Side-chain swaps in a minibinder against arsenate reductase

A phenylalanine on a helix of the target, arsenate reductase, sits among side chains from both helices of a 72-residue minibinder. It belongs to a hydrophobic patch, beyond which the site continues across strands and a loop bearing an aspartate.

Target sequence: MLKKCNLCLFNFLVNFLAMQHIFYLSTCDTCKRILKDIEAPADFILQDIKKDPITAEQLEKMKDLSGSYEALFSRRARLYKERNLKDQQLKEEDYKKLILEHYTFLKRPVIINDQKIFIGNTAKTTQEAKNSIHG

Starting binder: PLSEEERRELFRMAFRAFLEEMAIRFRYMIERYKDASPGEARRGMREFMRRFMEKLRAFVREFAEFLERLDQ

Folding the sequences together gives this model.
């Protein structure tokens, strides 16, 4: 009885405690400008991924919402060029490993509101995030 | 069907998890406004508490519904 109830409770909590979370980089002027524009409510977690690195659990939640680790992966990182990753046939597990290895491989910002994810710095994506959060 | 003690235990566990999550968000909120003006900090705190109360009300409602589904 109690073991079955604990699994059901876990599923309830996972679904109920949906994230209000922004992953950003404080040394990125574009990220800072977007954060000001978004005007996230006070209960959003604003996580500077250099000071407070993402966890595997956090990345898995992002991937569940985005559909792939590749959608979260930044090809603009300096290490992408330095390691000649363009010449490699990267797979999902490779993207996951690289993002966890170094924060520059995560696209920025990543904005999560409940079950929606907004990835990157385009004006369109930022406006969609604002609409989800405030609209 | 769940006993009253089982219902109370499930509630205690769920509510503890809810409060722990809110405490994490509260700590981030404090850091977010640490250099803000007193007025800005007050507005942030007020907004946090309003949204906390909204989520608390939703939690109570949805947990009750969850328990009803378990009894079926």
């Amino acid at each position: 009885m109690l073991k079955k109830c604990n699994l059901c409770l876990f599923n309830f909590l996972v679904n109920f405690l949906a994230m209000q979370h922004i992953f950003y980089l404080s040394t990125c002027d574009t990220c800072k400008r977007i954060l000001k524009d978004i005007e996230a409510p006070a209960d959003f977690i604003l996580q500077d991924i250099k000071k407070d690195p993402i966890t595997a659990e956090q990345l898995e939640k992002m991937k569940d919402l985005s559909g792939s680790y590749e959608a979260l992966f930044s090809r603009r990182a300096r290490l992408y060029k330095e390691r000649n990753l363009k010449d490699q046939q990267l797979k999902e597990e490779d993207y996951k490993k690289l993002i966890l290895e170094h924060y520059t491989f995560l696209k920025r910002p990543v904005i999560i509101n409940d079950q929606k994810i907004f990835i990157g710095n385009t004006a369109k994506t930022t406006q969609e995030a604002k609409n989800s959060i405030h609209g | 069907p769940l006993s009253e003690e089982e219902r109370r235990e499930l509630f205690r566990m769920a509510f503890r998890a809810f409060l722990e999550e809110m405490a994490i968000r509260f700590r981030y909120m404090i850091e977010r406004y640490k250099d803000a003006s007193p007025g800005e900090a007050r507005r942030g705190m007020r907004e946090f508490m309003r949204r906390f109360m909204e989520k608390l009300r939703a939690f109570v409602r949805e947990f009750a519904e969850f328990l009803e589904r378990l009894d079926q």

That phenylalanine is target F16, and the aspartate is target D43. All structures and outcomes here come from computation, with nothing measured by experiment. Each design makes its swaps in the best design so far, initially the starting binder, and is compared with it. Swaps carry forward only where stated.

1. Problem: Does R32→L sacrifice binding strength? Solution: Yes, predicted strength falls sharply. On binder helix 1, R32 hydrogen-bonds to the backbone of target A40 and P41 and rests against target L46. Leucine keeps no lasting contact, and nearby binder Y28 loses its hold on target I45, L46 and D52. A long hydrogen-bond donor seems to secure this end of the interface.

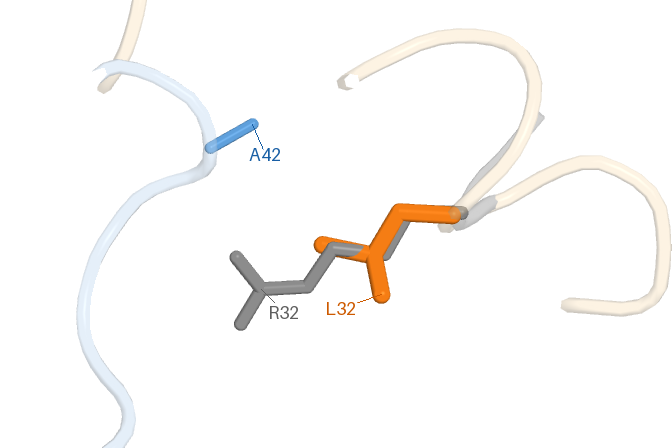
R32→L near target A42, with the old binder laid onto the new pose, the old side chain gray, the new one orange and the target residue blue. Throughout, dashed lines are the polar contacts of just the one model drawn; a bond that most other predictions lack is treated as absent in the text.

2. Problem: Does R32→K + R51→N leave the binder's affinity intact? Solution: No, predicted affinity drops. Binder K32 still meets target L46 but lacks arginine's backbone hydrogen bonds. On binder helix 2, N51 replaces a salt bridge to target D43 with a hydrogen bond and no longer reaches target P41. Either loss could account for the drop.

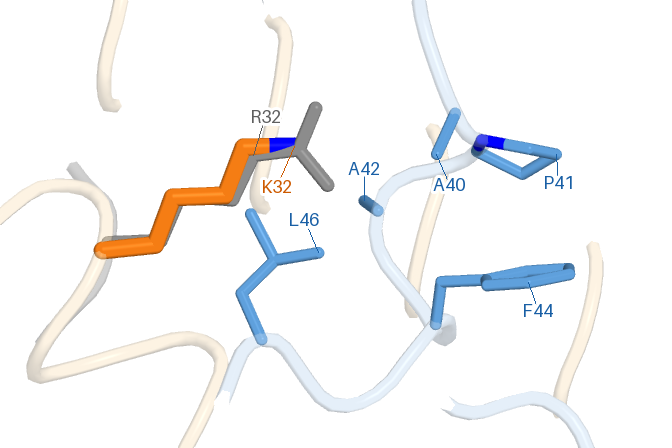
R32→K with target A40, P41, A42, F44 and L46.

3. Problem: In which direction does A14→K + Y33→F push binding? Solution: Steeply downward, as modelled. Both swaps lie on helix 1. Binder A14 grazes target L9 and L13, and lysine grazes only L13, while either ring at position 33 meets target A42. Binder M29 loses target A42, and binder F66 loses target C8 and L9. A charge beside the hydrophobic patch may be responsible, but neither swap is tested alone.

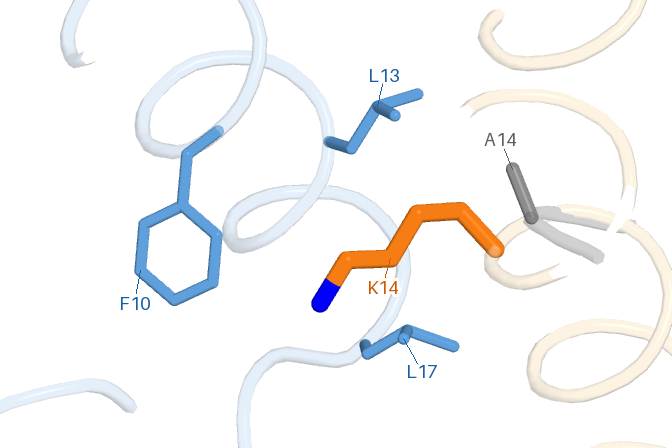
A14→K near target F10, L13 and L17, with the old binder laid onto the new pose.

4. Problem: If M29→Q goes into the binder, is the complex more or less stable? Solution: It is predicted to be about equally stable. Methionine on helix 1 lies against target A42, which the more polar glutamine only brushes. Binder Y28 gains a hydrogen bond to target Q47, perhaps offsetting some lost packing around target P41, A42 and L46.

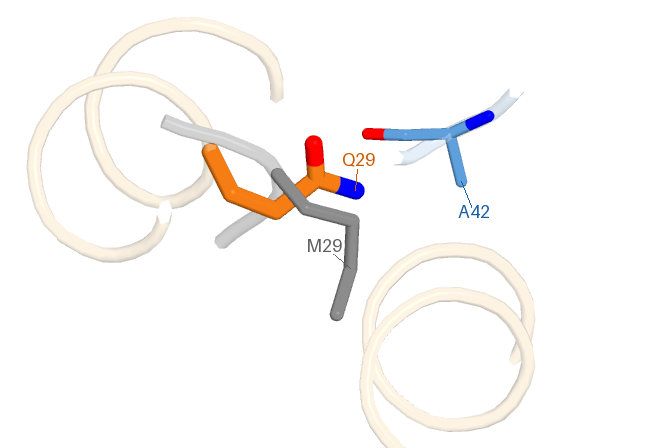
M29→Q beside target A42.

5. Problem: Is A36→S favourable or unfavourable for binding? Solution: Neither; the prediction looks neutral. Position 36 lies in a binder loop, where neither alanine nor serine stays in contact with the target, so the added hydroxyl has no evident partner across the interface.

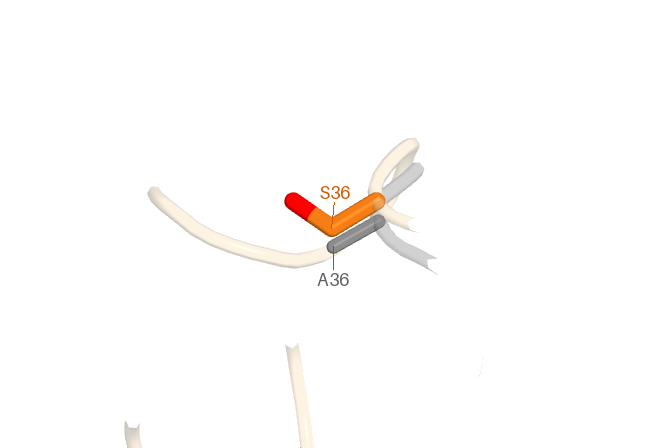
A36→S, with no target residue close enough to be drawn.

6. Problem: Is binding up, down or flat after F59→N? Solution: Far down, by prediction. From helix 2, binder F59 contacts both target F12 and F16, whereas asparagine reaches only F16. Binder M13, M29 and Y33 also lose contacts, although binder R32 gains some. A small polar amide appears to be a poor substitute for a ring bridging aromatic neighbours.

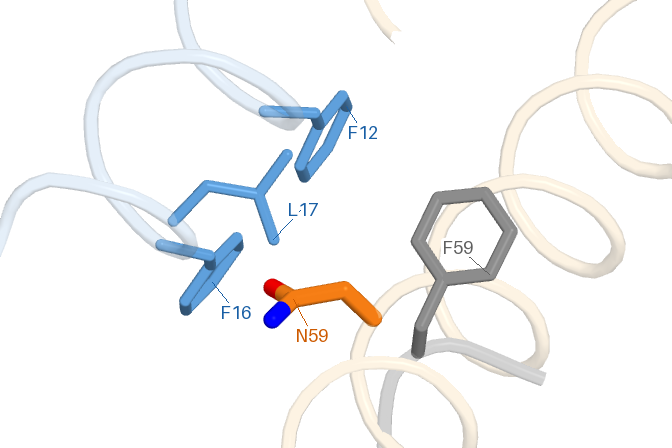
F59→N with target F12, F16 and L17.

7. Problem: Does M13→V sacrifice binding strength? Solution: No, predicted strength is preserved. Methionine and valine both sit against target L9 from helix 1, suggesting that a shorter hydrophobic side chain is enough here.

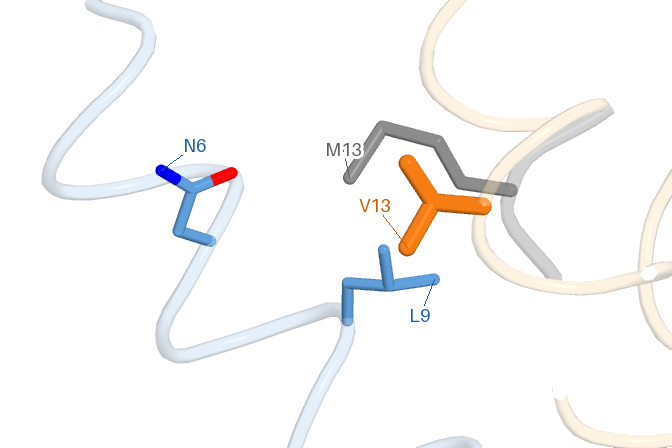
M13→V near target N6 and L9.

8. Problem: Does R25→E + F66→D leave affinity intact? Solution: No, predicted affinity drops steeply. Binder R25, on helix 1, hydrogen-bonds to target Q20 and the backbone of target A18 and D43. Binder F66, on helix 2, covers target C8, L9 and F12. The variant cannot be placed reliably, so its contacts are unknown. Plausibly both acids are mismatched, one replacing a donor near an aspartate and the other facing a hydrophobic surface.

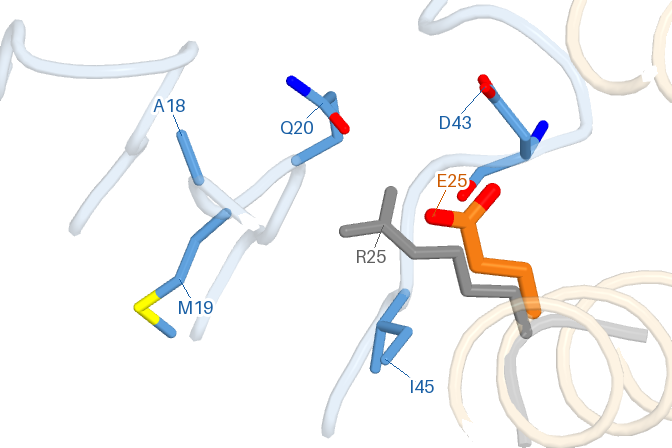
R25→E near target A18, Q20, D43 and I45, with the variant laid onto the earlier design's pose.

9. Problem: In which direction does A58→E push binding? Solution: Upward, as computed. Alanine and glutamate both contact target F16 from helix 2. Glutamate's longer stem may offer the ring more surface while its charge stays in water, but the contacts alone do not explain the gain. A58→E carries forward in the new best design so far.

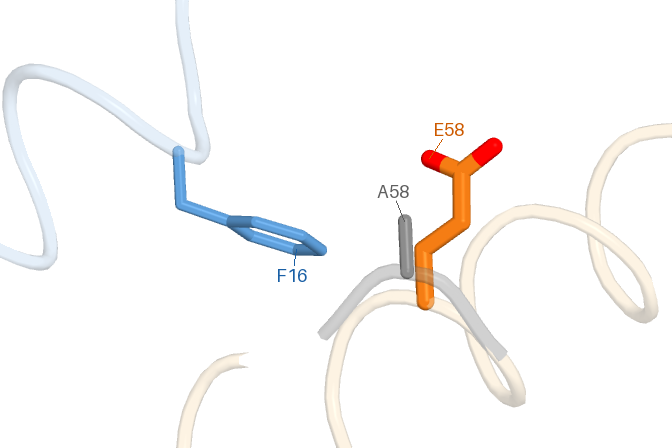
A58→E beside target F16.

10. Problem: With M22→Y + K55→R, is the complex more or less stable? Solution: More stable, by prediction. On binder helix 1, M22 has no lasting contact, while tyrosine just reaches target D43. On helix 2, arginine, like the lysine it replaces, lies against target F16 and hydrogen-bonds to its backbone. Binder R25 gains a hydrogen bond to the backbone of target D43. That may help, though neither swap can be credited separately. Both join A58→E in the best design so far.

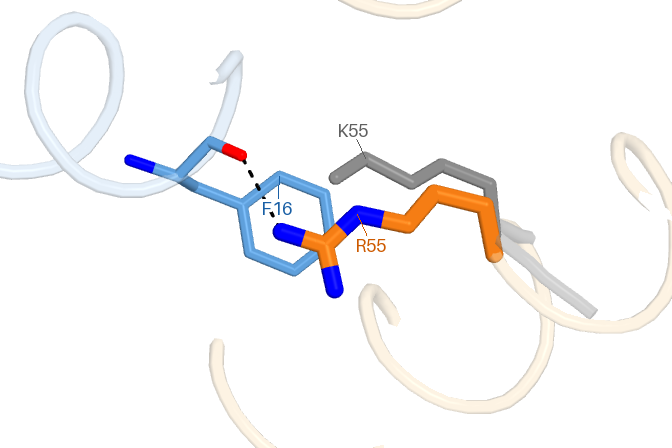
K55→R beside target F16.

11. Problem: Is M13→Y + F18→V favourable or unfavourable for binding? Solution: Neither; the computed effect looks neutral. On binder helix 1, Y13 keeps target L9 and adds L13, while V18 still reaches target F16. Binder L10, R25 and E58 lose their respective contacts with target C5, A18 and F16. Gains and losses may cancel.

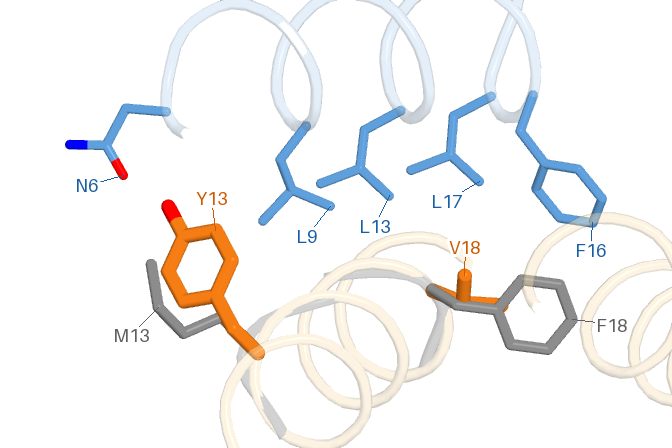
M13→Y + F18→V with target L9, L13, F16 and L17.

12. Problem: Up, down or flat: where is binding after E6→D? Solution: Flat, as modelled. Glutamate, early in helix 1, has no persistent target partner, and aspartate only skims target L2. Keeping the charge at such a peripheral position probably changes little.

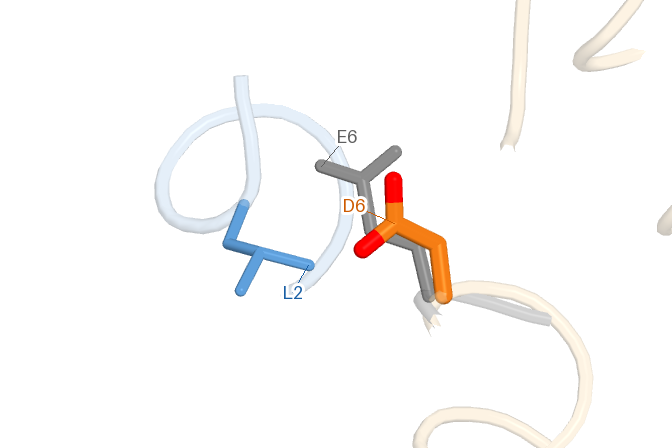
E6→D near target L2.

13. Problem: Does F63→G sacrifice binding strength? Solution: Yes, predicted strength is lost. Binder F63 on helix 2 leans on target F12, which glycine scarcely reaches. Binder L10, M13 and A17 also part from target C5, L9 and L13 respectively, although binder Y33 regains target A42. Removing the ring seems to loosen the wider hydrophobic patch, and glycine may also weaken the helix.

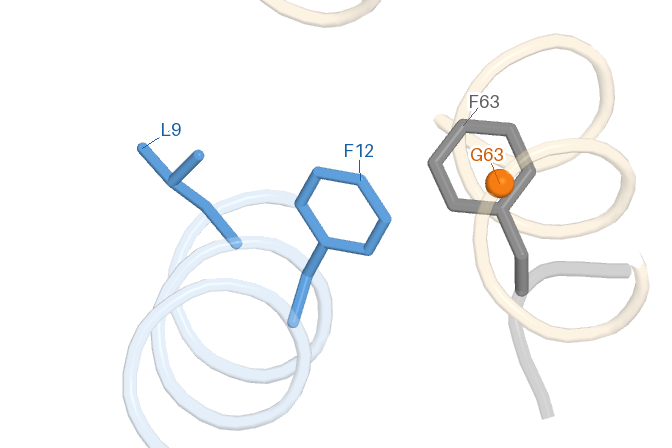
F63→G with target L9 and F12.

14. Problem: Does affinity stay intact after R32→E + F63→N? Solution: No, expected affinity falls a long way. Binder R32 had bonded to the backbone of target A40 and P41, and binder F63 had met target F12. No dependable pose emerges to show new contacts. Glutamate cannot donate those hydrogen bonds and asparagine lacks a ring, so both may contribute, in line with designs 1 and 13.

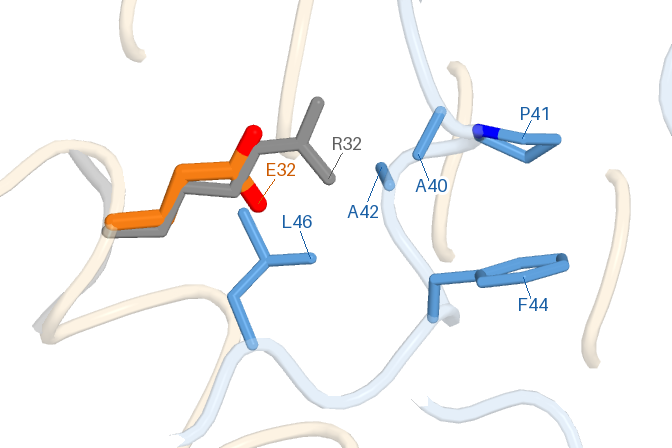
R32→E near target A40, P41 and L46, with the variant laid onto the earlier design's pose.

15. Problem: Which way does R25→V + E62→N push binding? Solution: Sharply downward, by prediction. Binder V25 touches target D43 and I45 but gives up arginine's hydrogen bonds to target A18, Q20 and D43, along with its salt bridge to D43. On binder helix 2, N62 keeps glutamate's contacts with target F12 and F16. Binder Y28 and R55 lose some packing too. The missing arginine is the likelier cause, though it is not isolated.

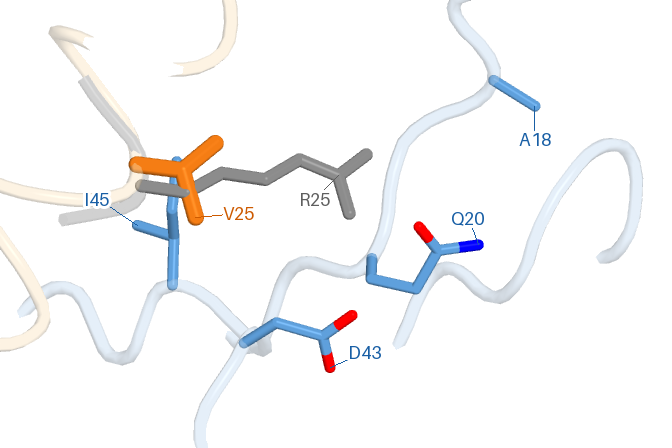
R25→V with target A18, Q20, D43 and I45.

16. Problem: If F18→Y + F66→V goes in, is the complex more or less stable? Solution: Less stable, as computed. Binder Y18 keeps the contact with target F16. Binder V66 holds target F12 but no longer spans C8 and L9, and binder L10 also loses target L9. Reduced hydrophobic coverage is a reasonable explanation, but a cost from tyrosine's hydroxyl cannot be excluded.

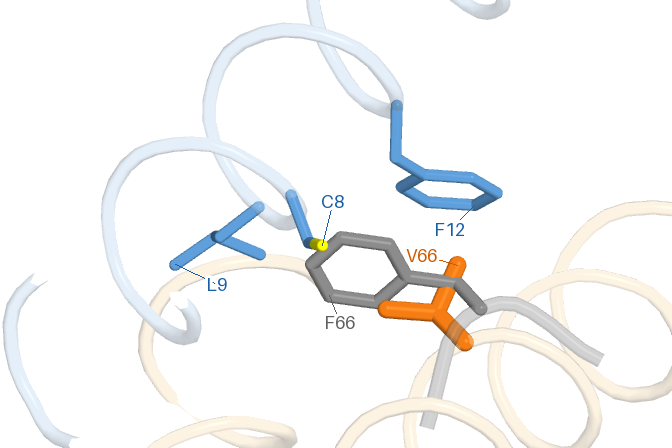
F66→V with target C8, L9 and F12.

17. Problem: Is R51→W favourable or unfavourable for binding? Solution: Strongly unfavourable, by prediction. Tryptophan still touches target D43 but forfeits the salt bridge and the contact with target P41. Binder R25 also loses its own salt bridge to D43 and its hydrogen bond to target Q20. Despite new contacts from binder R32 and Y33, the bulky neutral ring appears to disrupt a shared polar network.

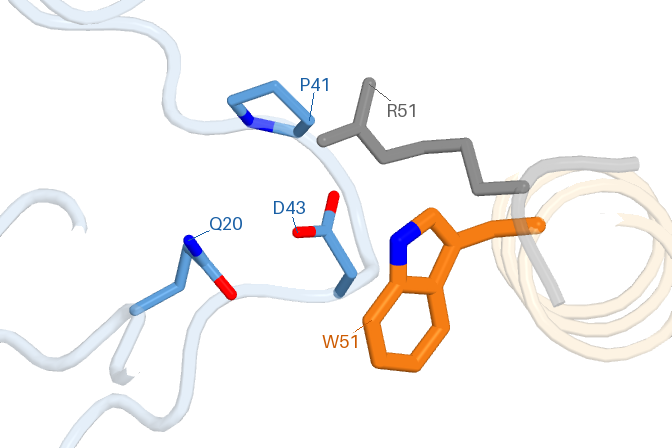
R51→W with target Q20, P41 and D43.

18. Problem: Does binding go up, go down or stay flat after L10→D? Solution: It is predicted to stay flat. Leucine on helix 1 contacts target C5 and L9, while aspartate only brushes L9. Binder F63 picks up target L9, which may compensate, and a charge this near the rim can probably remain in water.

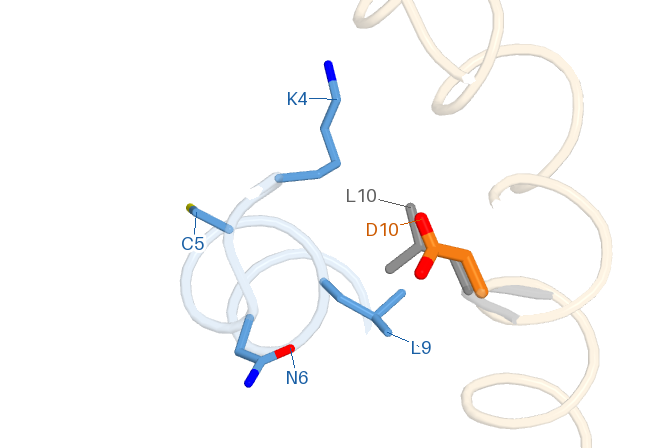
L10→D near target K4, C5, N6 and L9.

19. Problem: Does I24→K + R55→I sacrifice binding strength? Solution: Yes, modelled strength declines. On binder helix 1, K24 settles against target I45, which isoleucine only grazed. Binder I55 stays against target F16, but its side chain cannot make arginine's hydrogen bond to that residue's backbone. The lost bond may be the cost, although lysine's charge beside a hydrophobic residue could also matter.

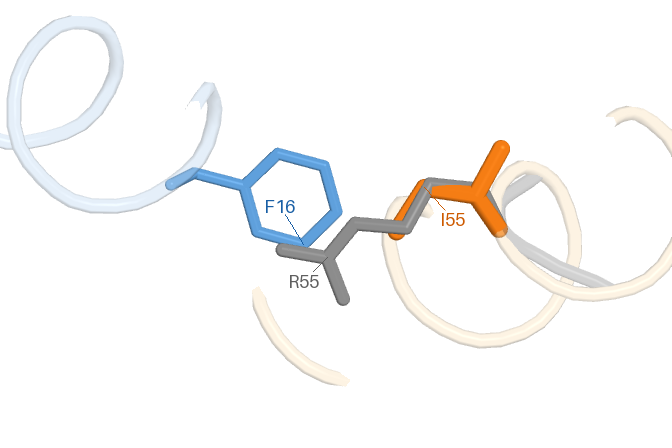
R55→I beside target F16.

The best design overall is design 10, carrying M22→Y + K55→R + A58→E. It is predicted to bind far better than the starting binder, and its interface is modelled with confidence.

Final binder: PLSEEERRELFRMAFRAFLEEYAIRFRYMIERYKDASPGEARRGMREFMRRFMERLREFVREFAEFLERLDQ

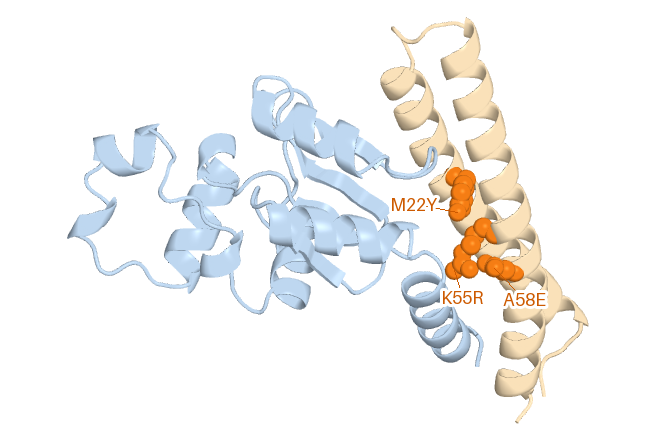
The whole final complex, with the target pale blue, the binder pale orange and the side chains from M22→Y + K55→R + A58→E as orange spheres.

Against the target's hydrophobic helix, from C8 to F16, the predictions favour large nonpolar rings on binder helix 2. Single swaps support phenylalanine at binder positions 59 and 63, and paired swaps suggest the same at 66. Beside target F16, they favour glutamate over alanine at binder position 58, and a long hydrogen-bond donor at 55, where arginine's gain is seen only together with binder Y22.

Around the target loop from A40 to F44, the predictions favour arginines: binder R32 to donate hydrogen bonds to the backbone, R51 to pair with target D43 and, on the evidence of paired swaps, R25 to link target A18, Q20 and D43.

Binder positions 6, 10, 13, 29 and 36 tolerate the swaps tried, without predicted gain. The changes to avoid, by these predictions, are replacing those loop-facing arginines with hydrophobic or acidic residues, trading the helix 2 rings for small or polar side chains, and possibly placing a lysine at binder position 14 beside the target's leucines.